Student: The target is a stress responsive alpha/beta barrel protein from Actinomycetes, or possibly one domain of it: MAVRHVFVWRVASGSSQEKIVGILNELPGKLPVIKGWSVGSHQGDTGENGAPWDGALITDFDSWTDLDRYSNDPFHLEVVEKLLPMFADRAVVDFEIGDL

The starting nanobody is: EVQLVESGGGLVQAGGSLRLFCAASGFTFSDYFIAWLRQAPGKRREWVALIGLKGRTYYADSVKDRFTISRDNAKNTVSLQMNSLKPEDTAIYFCARNRPRIPTLWGQGTQVTVSS

Folding the sequences together gives this model.
Amino acid sequence: MAVRHVFVWRVASGSSQEKIVGILNELPGKLPVIKGWSVGSHQGDTGENGAPWDGALITDFDSWTDLDRYSNDPFHLEVVEKLLPMFADRAVVDFEIGDL
Amino acid sequence: EVQLVESGGGLVQAGGSLRLFCAASGFTFSDYFIAWLRQAPGKRREWVALIGLKGRTYYADSVKDRFTISRDNAKNTVSLQMNSLKPEDTAIYFCARNRPRIPTLWGQGTQVTVSS
């Protein structure tokens, strides 16, 4: 059963969204466990559902085990270490996806 | 029992120094990113310092060059040395354990009060 990892963030004061996205984009070339990849900055000006988040990352995996392998990969951990100080806030939703 | 316990808070005069400690029980700090955060009255909790798995350190601009985070893996502790303290540093200070896919664990916090 494939798994989708949805990650959203707000940028910390003094940090760069362009730099955050650039660092995140280093992951797919190094981590073949990633089977789907979409990253972007918030566009549009909709406030109907509260203040928008600044960016989102969607990653897909073949299984929960592969999501755990991704999460514990040494390269992914180096990326997380660099990015944590750059986030003012973050949220995650992980769920199973049917056949695509 | 998995716990984080902060200590070393108190009242200090402006320009003074204070050292906070974070002790872990039930787990080993070396496997986690460890952060100090603080919450001043009427403000949101903000990050202060982070130490990574390989010992690399990161600081908020407001505390850079005044605060030093360090980790003693042998003693299973993390500390925050705070120098040149200002009234604006008055807050409850928390240590937190972070790692992807593992829930963040917070200590109960220790009060730091900097008087003029």

How does it sit?

Tutor: Mostly against a helical surface. Numbering sequentially along each chain, the binder's Phe33 in CDR1, Trp47 in the framework, and Leu50, Leu53 and Tyr58 in CDR2 together cover the target's Leu77, Val80, Glu81, Leu84 and Pro85. In CDR3, Pro100 lies against target Ser71, His76, Leu77 and Val80, Asn98 hydrogen-bonds to target Arg90, and Arg101 forms salt bridges with target Asp68 and Asp94. All structures and binding effects here come from computation, not measurement.

Student: What happens with F33Y and Y58R?

Tutor: The mutant ranks far worse, so the start remains the working design. With no reliable pose, there are no new contacts to read. Phe33 gains a hydroxyl in largely nonpolar surroundings, and position 58 gives up the ring lying on target Glu81 and Pro85, but their effects cannot be separated.

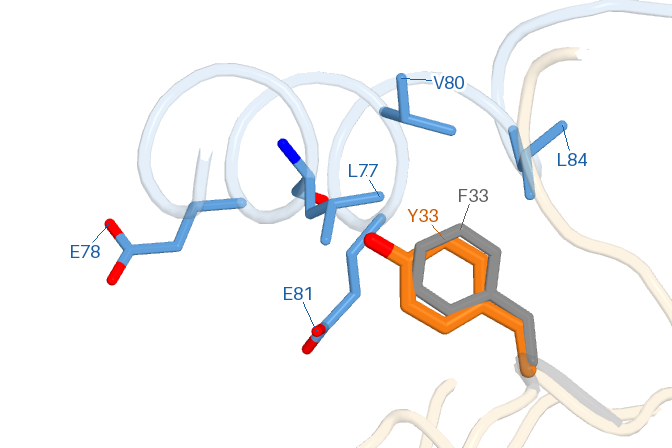
F33Y near target Leu77, Val80, Glu81 and Leu84, with the old side chain gray, the new one orange and target residues blue. The close-ups each come from a single predicted structure, whose polar contacts are dashed; the description keeps to bonds found in a majority of the models.

Student: And Y58F with R99E?

Tutor: That also ranks far worse, with no convincing placement. Phenylalanine lacks the hydroxyl that Tyr58 can offer target Glu81, while R99E reverses the charge of a CDR3 residue that hydrogen-bonds to target Asn72. Either could matter.

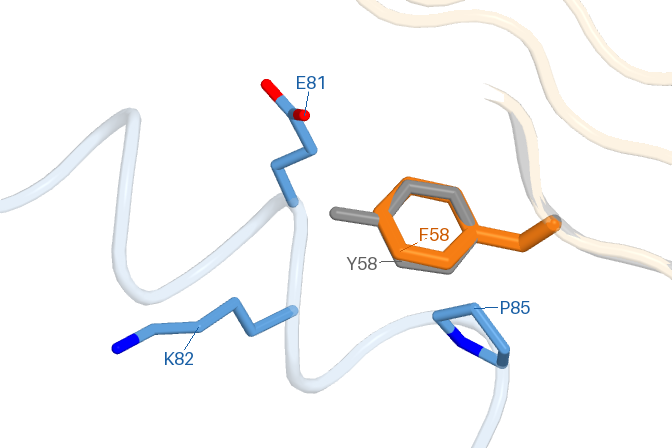
Y58F beside target Glu81, Lys82 and Pro85.

Student: How about T57P, Y58R and P100V?

Tutor: Far worse again, and the pose is uncertain. Thr57 in CDR2 has no steady target contact, though proline would constrain its backbone. Valine at 100 removes a ring that fits against the target helix and may brace CDR3.

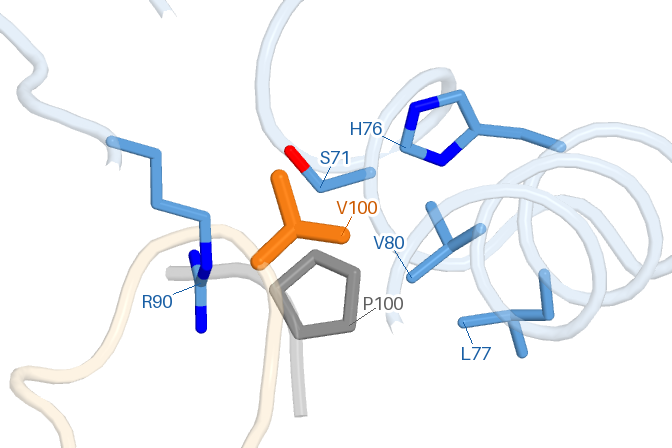
P100V near target Ser71, His76, Leu77 and Val80.

Student: What do L50F, L53S and P100T do?

Tutor: They rank far worse and yield no dependable pose. Leu50, against target Leu84 and Pro85, becomes bulkier, while Leu53 and Pro100, both touching target Leu77, become polar. Crowding or lost nonpolar contact could be responsible.

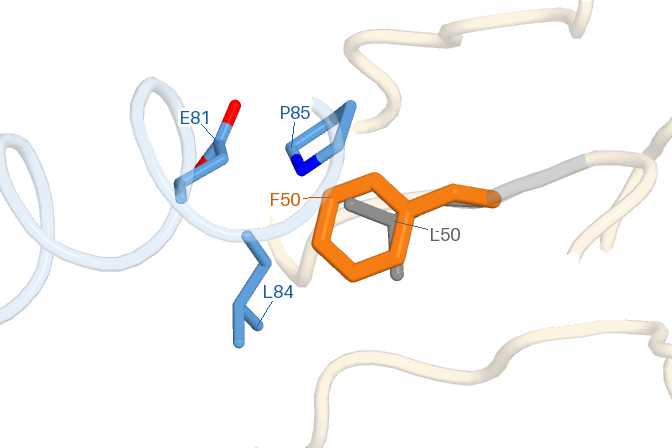
L50F next to target Glu81, Leu84 and Pro85.

Student: What about F33Y, I102E and P103N?

Tutor: This mutant ranks better and becomes the working design. In CDR3, Ile102 and Pro103 have no steady contacts, whereas Glu102 makes a backbone hydrogen bond to target Arg90, and Asn103 rests on target Ala91 and bonds to the backbone of Val92. Removing proline may help the loop meet that strand. Tyr33 keeps target Val80, Glu81 and Leu84 but no longer packs against Leu77.

The pose also shifts. Framework Arg44 reaches target Asp54 and the Val11 backbone, and Arg45 pairs backbones with target Ser13. Meanwhile, the binder's Leu53 leaves Leu77, Tyr58 leaves Pro85, and Arg99 leaves Asn72. The credit belongs to the mutations as a set.

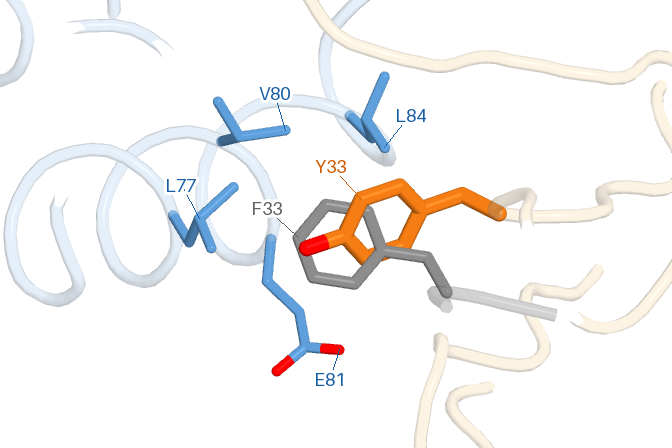
F33Y with target Leu77, Val80, Glu81 and Leu84.

Student: From there, what do Y33I, G52N and N98S give?

Tutor: A mutant that ranks worse. Ile33 retains target Glu81 and Leu84 but loses Val80, suggesting that a ring fills this space better. Asn52 in CDR2 adds a hydrogen bond to Glu81, which Gly52 only grazes, and Ser98 preserves Asn98's contacts with target Leu84 and Arg90. Extra hydrogen bonding does not guarantee a gain.

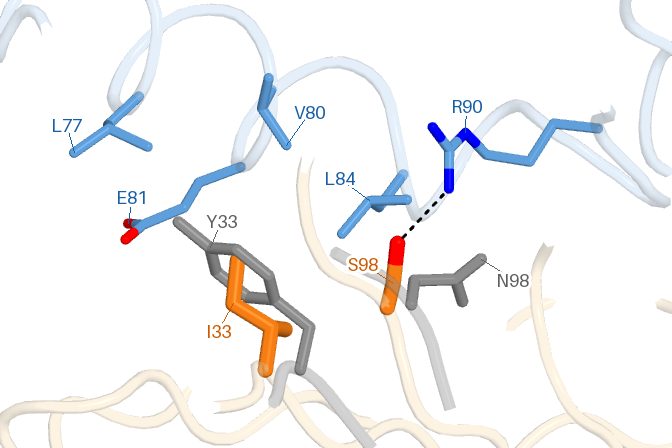
Y33I and N98S among target Val80, Glu81, Leu84 and Arg90.

Student: And D31K with Y58R?

Tutor: The pair ranks better and is carried forward. Tyr58's packing and hydrogen bond with target Glu81 give way to a bond from Arg58 to that residue's backbone. Position 31 in CDR1 has no steady contact either way. Both mutations add positive charge, which may suit this acidic target. Y58R also appears in earlier, poorly ranked mutants, so its partners or the shifted pose probably matter.

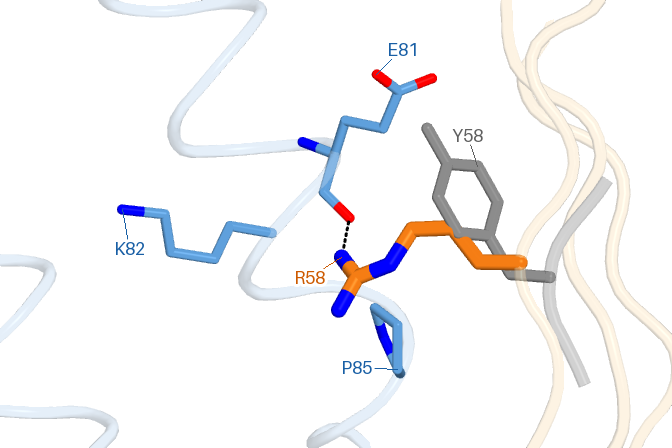
Y58R alongside target Glu81, Lys82 and Pro85.

Student: How do I34M and T57P fare?

Tutor: They rank worse. Neither position steadily touches the target, before or after. Tyr33 switches its hydrogen bond from the backbone of target Leu77 to Glu81, but that does not clearly explain the drop.

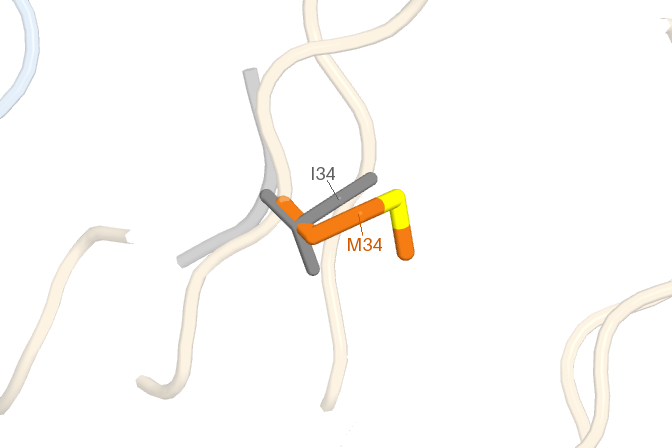
I34M, with no target residue close enough to draw.

Student: And I34M with F29V?

Tutor: This combination ranks better, giving a new working design. Both CDR1 positions stay off the target, so contacts offer no explanation; the loop's internal packing may change. Since Met34 appears in a gain and a loss, it cannot be judged alone.

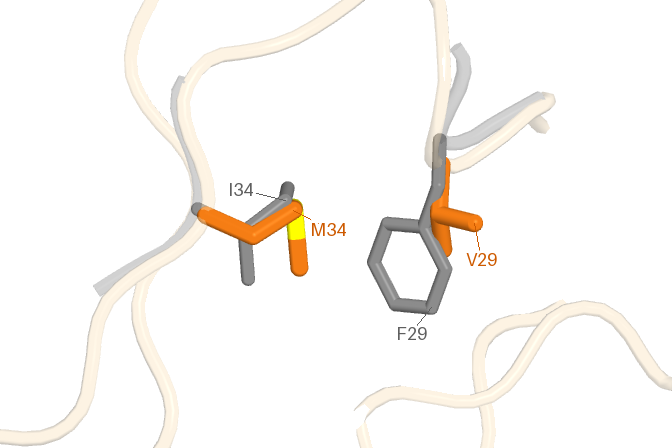
F29V and I34M, with no target residue near enough to show.

Student: What comes of L50I and G52N?

Tutor: The ranking is about level, and the working design stays. Ile50 touches target Leu84 in place of Leu50's Pro85, plausibly an even nonpolar trade. Asn52, like the glycine, only brushes target Glu81, while Tyr33 gains a hydrogen bond to it.

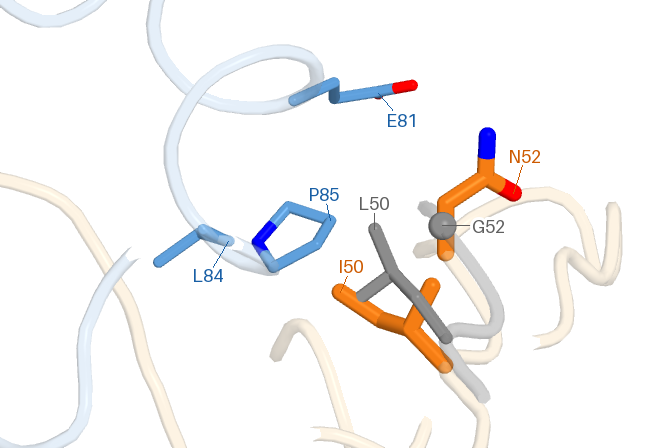
L50I and G52N by target Glu81, Leu84 and Pro85.

Student: What about R101K and N103F?

Tutor: The mutant ranks far worse and has no trustworthy pose. Arg101 lies along target Leu67 and Ser71 and bridges Asp68 and Asp94; lysine keeps the charge but lacks the broad guanidinium group suited to that job. Phenylalanine at 103 has no side-chain group for hydrogen bonding to target Val92.

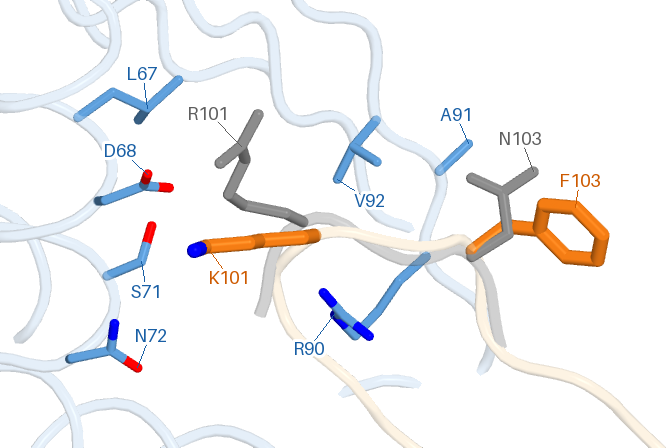
R101K and N103F near target Leu67, Asp68, Ser71, Ala91 and Val92.

Student: And Y33F with L50F?

Tutor: Far worse, although the contacts grow. Phe33 regains packing on target Leu77, and Phe50 spreads from target Pro85 onto Glu81 and Leu84. The binder's Pro100 also reaches Leu77, and its Arg45 pairs with target Asp89. These contacts do not explain the fall, though the lost hydroxyl or the bulk at 50 might.

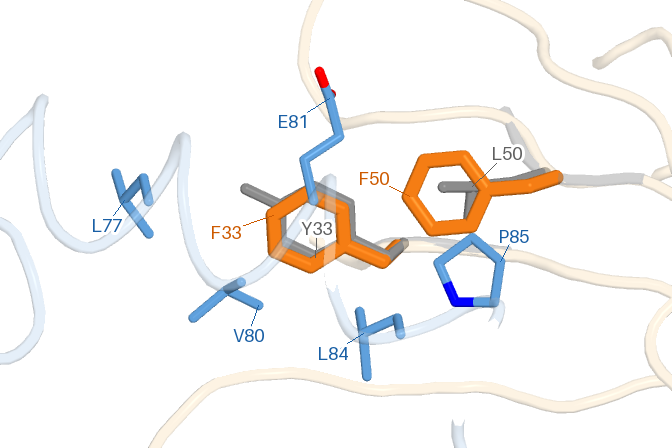
Y33F and L50F against target Leu77, Val80, Glu81, Leu84 and Pro85.

Student: How does Y33F do with E102L?

Tutor: It ranks far worse, without a credible pose. Glu102 bonds to target Arg90 through backbone, which leucine could do in principle, so the side chain's polarity may matter. Both mutants that restore Phe33 fall sharply, hinting that the hydroxyl is useful, but neither isolates it.

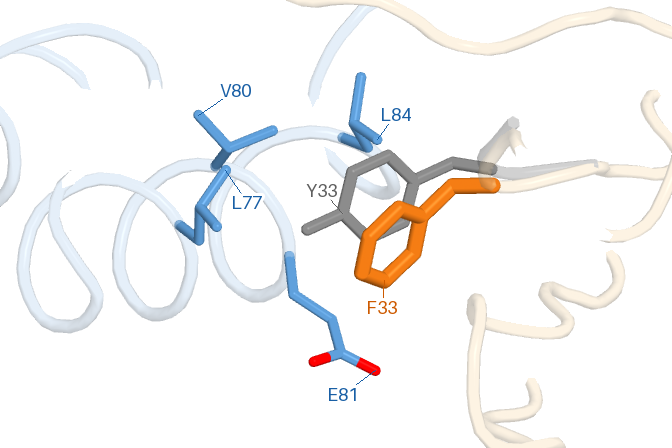
Y33F facing target Leu77, Val80, Glu81 and Leu84.

Student: What happens with N103V and T104Y?

Tutor: These rank far worse, with the placement unresolved. Valine lacks the amide that Asn103 can offer the target's Val92 backbone. Thr104 in CDR3 only skims target Asp89 and Arg90, and a tyrosine there may not fit.

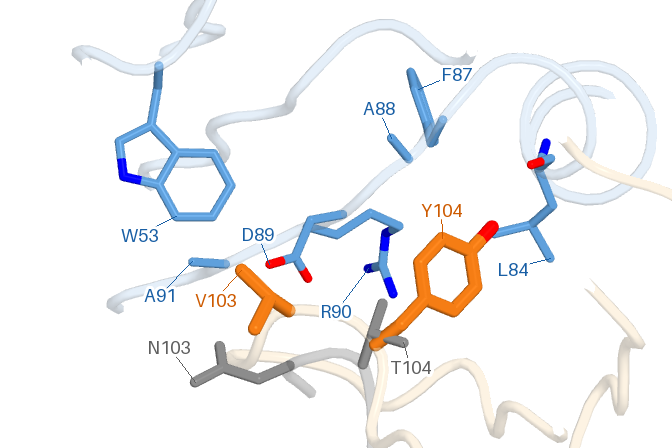
N103V and T104Y beside target Asp89, Arg90 and Ala91.

Student: And G52L, R58F and R101S?

Tutor: The ranking is far worse, and no clear pose emerges. Leucine adds bulk close to target Glu81, phenylalanine cannot reproduce Arg58's bond to that residue's backbone, and serine is too short and uncharged to replace Arg101's salt bridges.

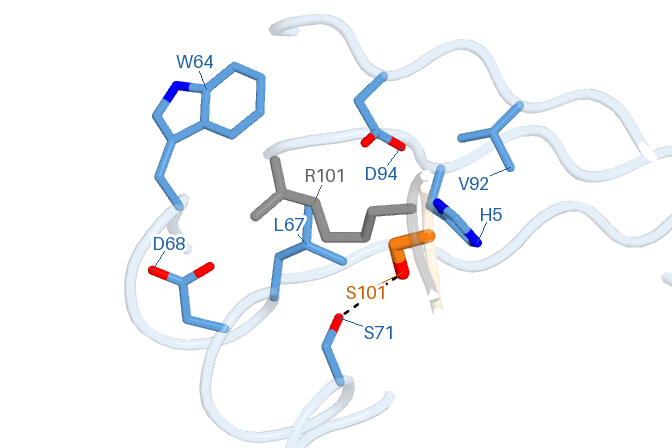
R101S near target Leu67, Asp68, Ser71 and Asp94.

Student: What about R56H and P100Q?

Tutor: This mutant ranks far worse too, with no settled pose. Arg56 in CDR2 forms a salt bridge with target Glu81, which a shorter, mostly neutral histidine is unlikely to keep. Glutamine replaces the rigid Pro100 resting on target His76.

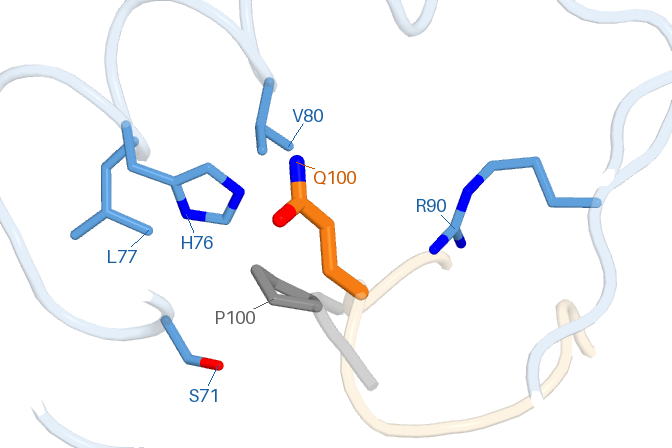
P100Q by target Ser71, His76, Leu77 and Val80.

Student: Which design comes out best overall?

Tutor: The one carrying F29V, D31K, F33Y, I34M, Y58R, I102E and P103N. It ranks far better than the start, and its interface is predicted with confidence, though real binding is unknown: EVQLVESGGGLVQAGGSLRLFCAASGFTVSKYYMAWLRQAPGKRREWVALIGLKGRTRYADSVKDRFTISRDNAKNTVSLQMNSLKPEDTAIYFCARNRPRENTLWGQGTQVTVSS

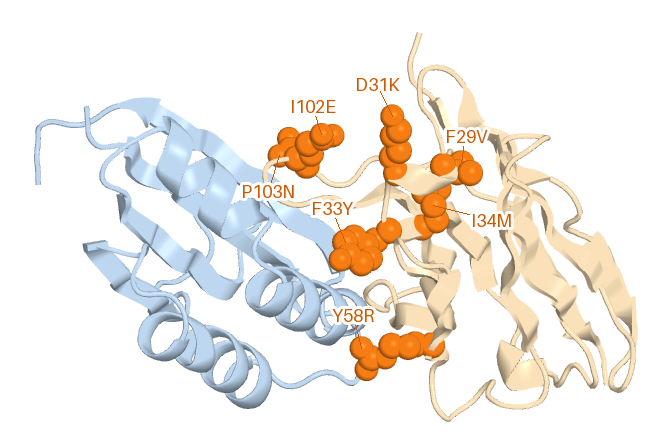
The whole final complex, with the target pale blue, the binder pale orange and side chains that differ from the start as orange spheres.

Student: So what does this target want from a binder?

Tutor: The predictions favor nonpolar cover for the target's Val80, Leu84 and Pro85, supplied by the binder's Tyr33, Trp47 and a medium aliphatic residue at 50. They favor arginines at 56 and 58 around target Glu81, at 101 between target Asp68 and Asp94, and at 44 by target Asp54.

Along the target's strand from Ala88 to Val92, they favor hydrogen bonding from Asn98, Glu102, Asn103 and framework Trp106, with Pro100 nearby on target His76.

They disfavor mutants that replace Pro100 or Arg101, put phenylalanine at 50 or 58, give up Tyr33, introduce Pro57, or make 102 or 103 hydrophobic. Every mutant combines mutations, so these preferences remain inferences about individual positions.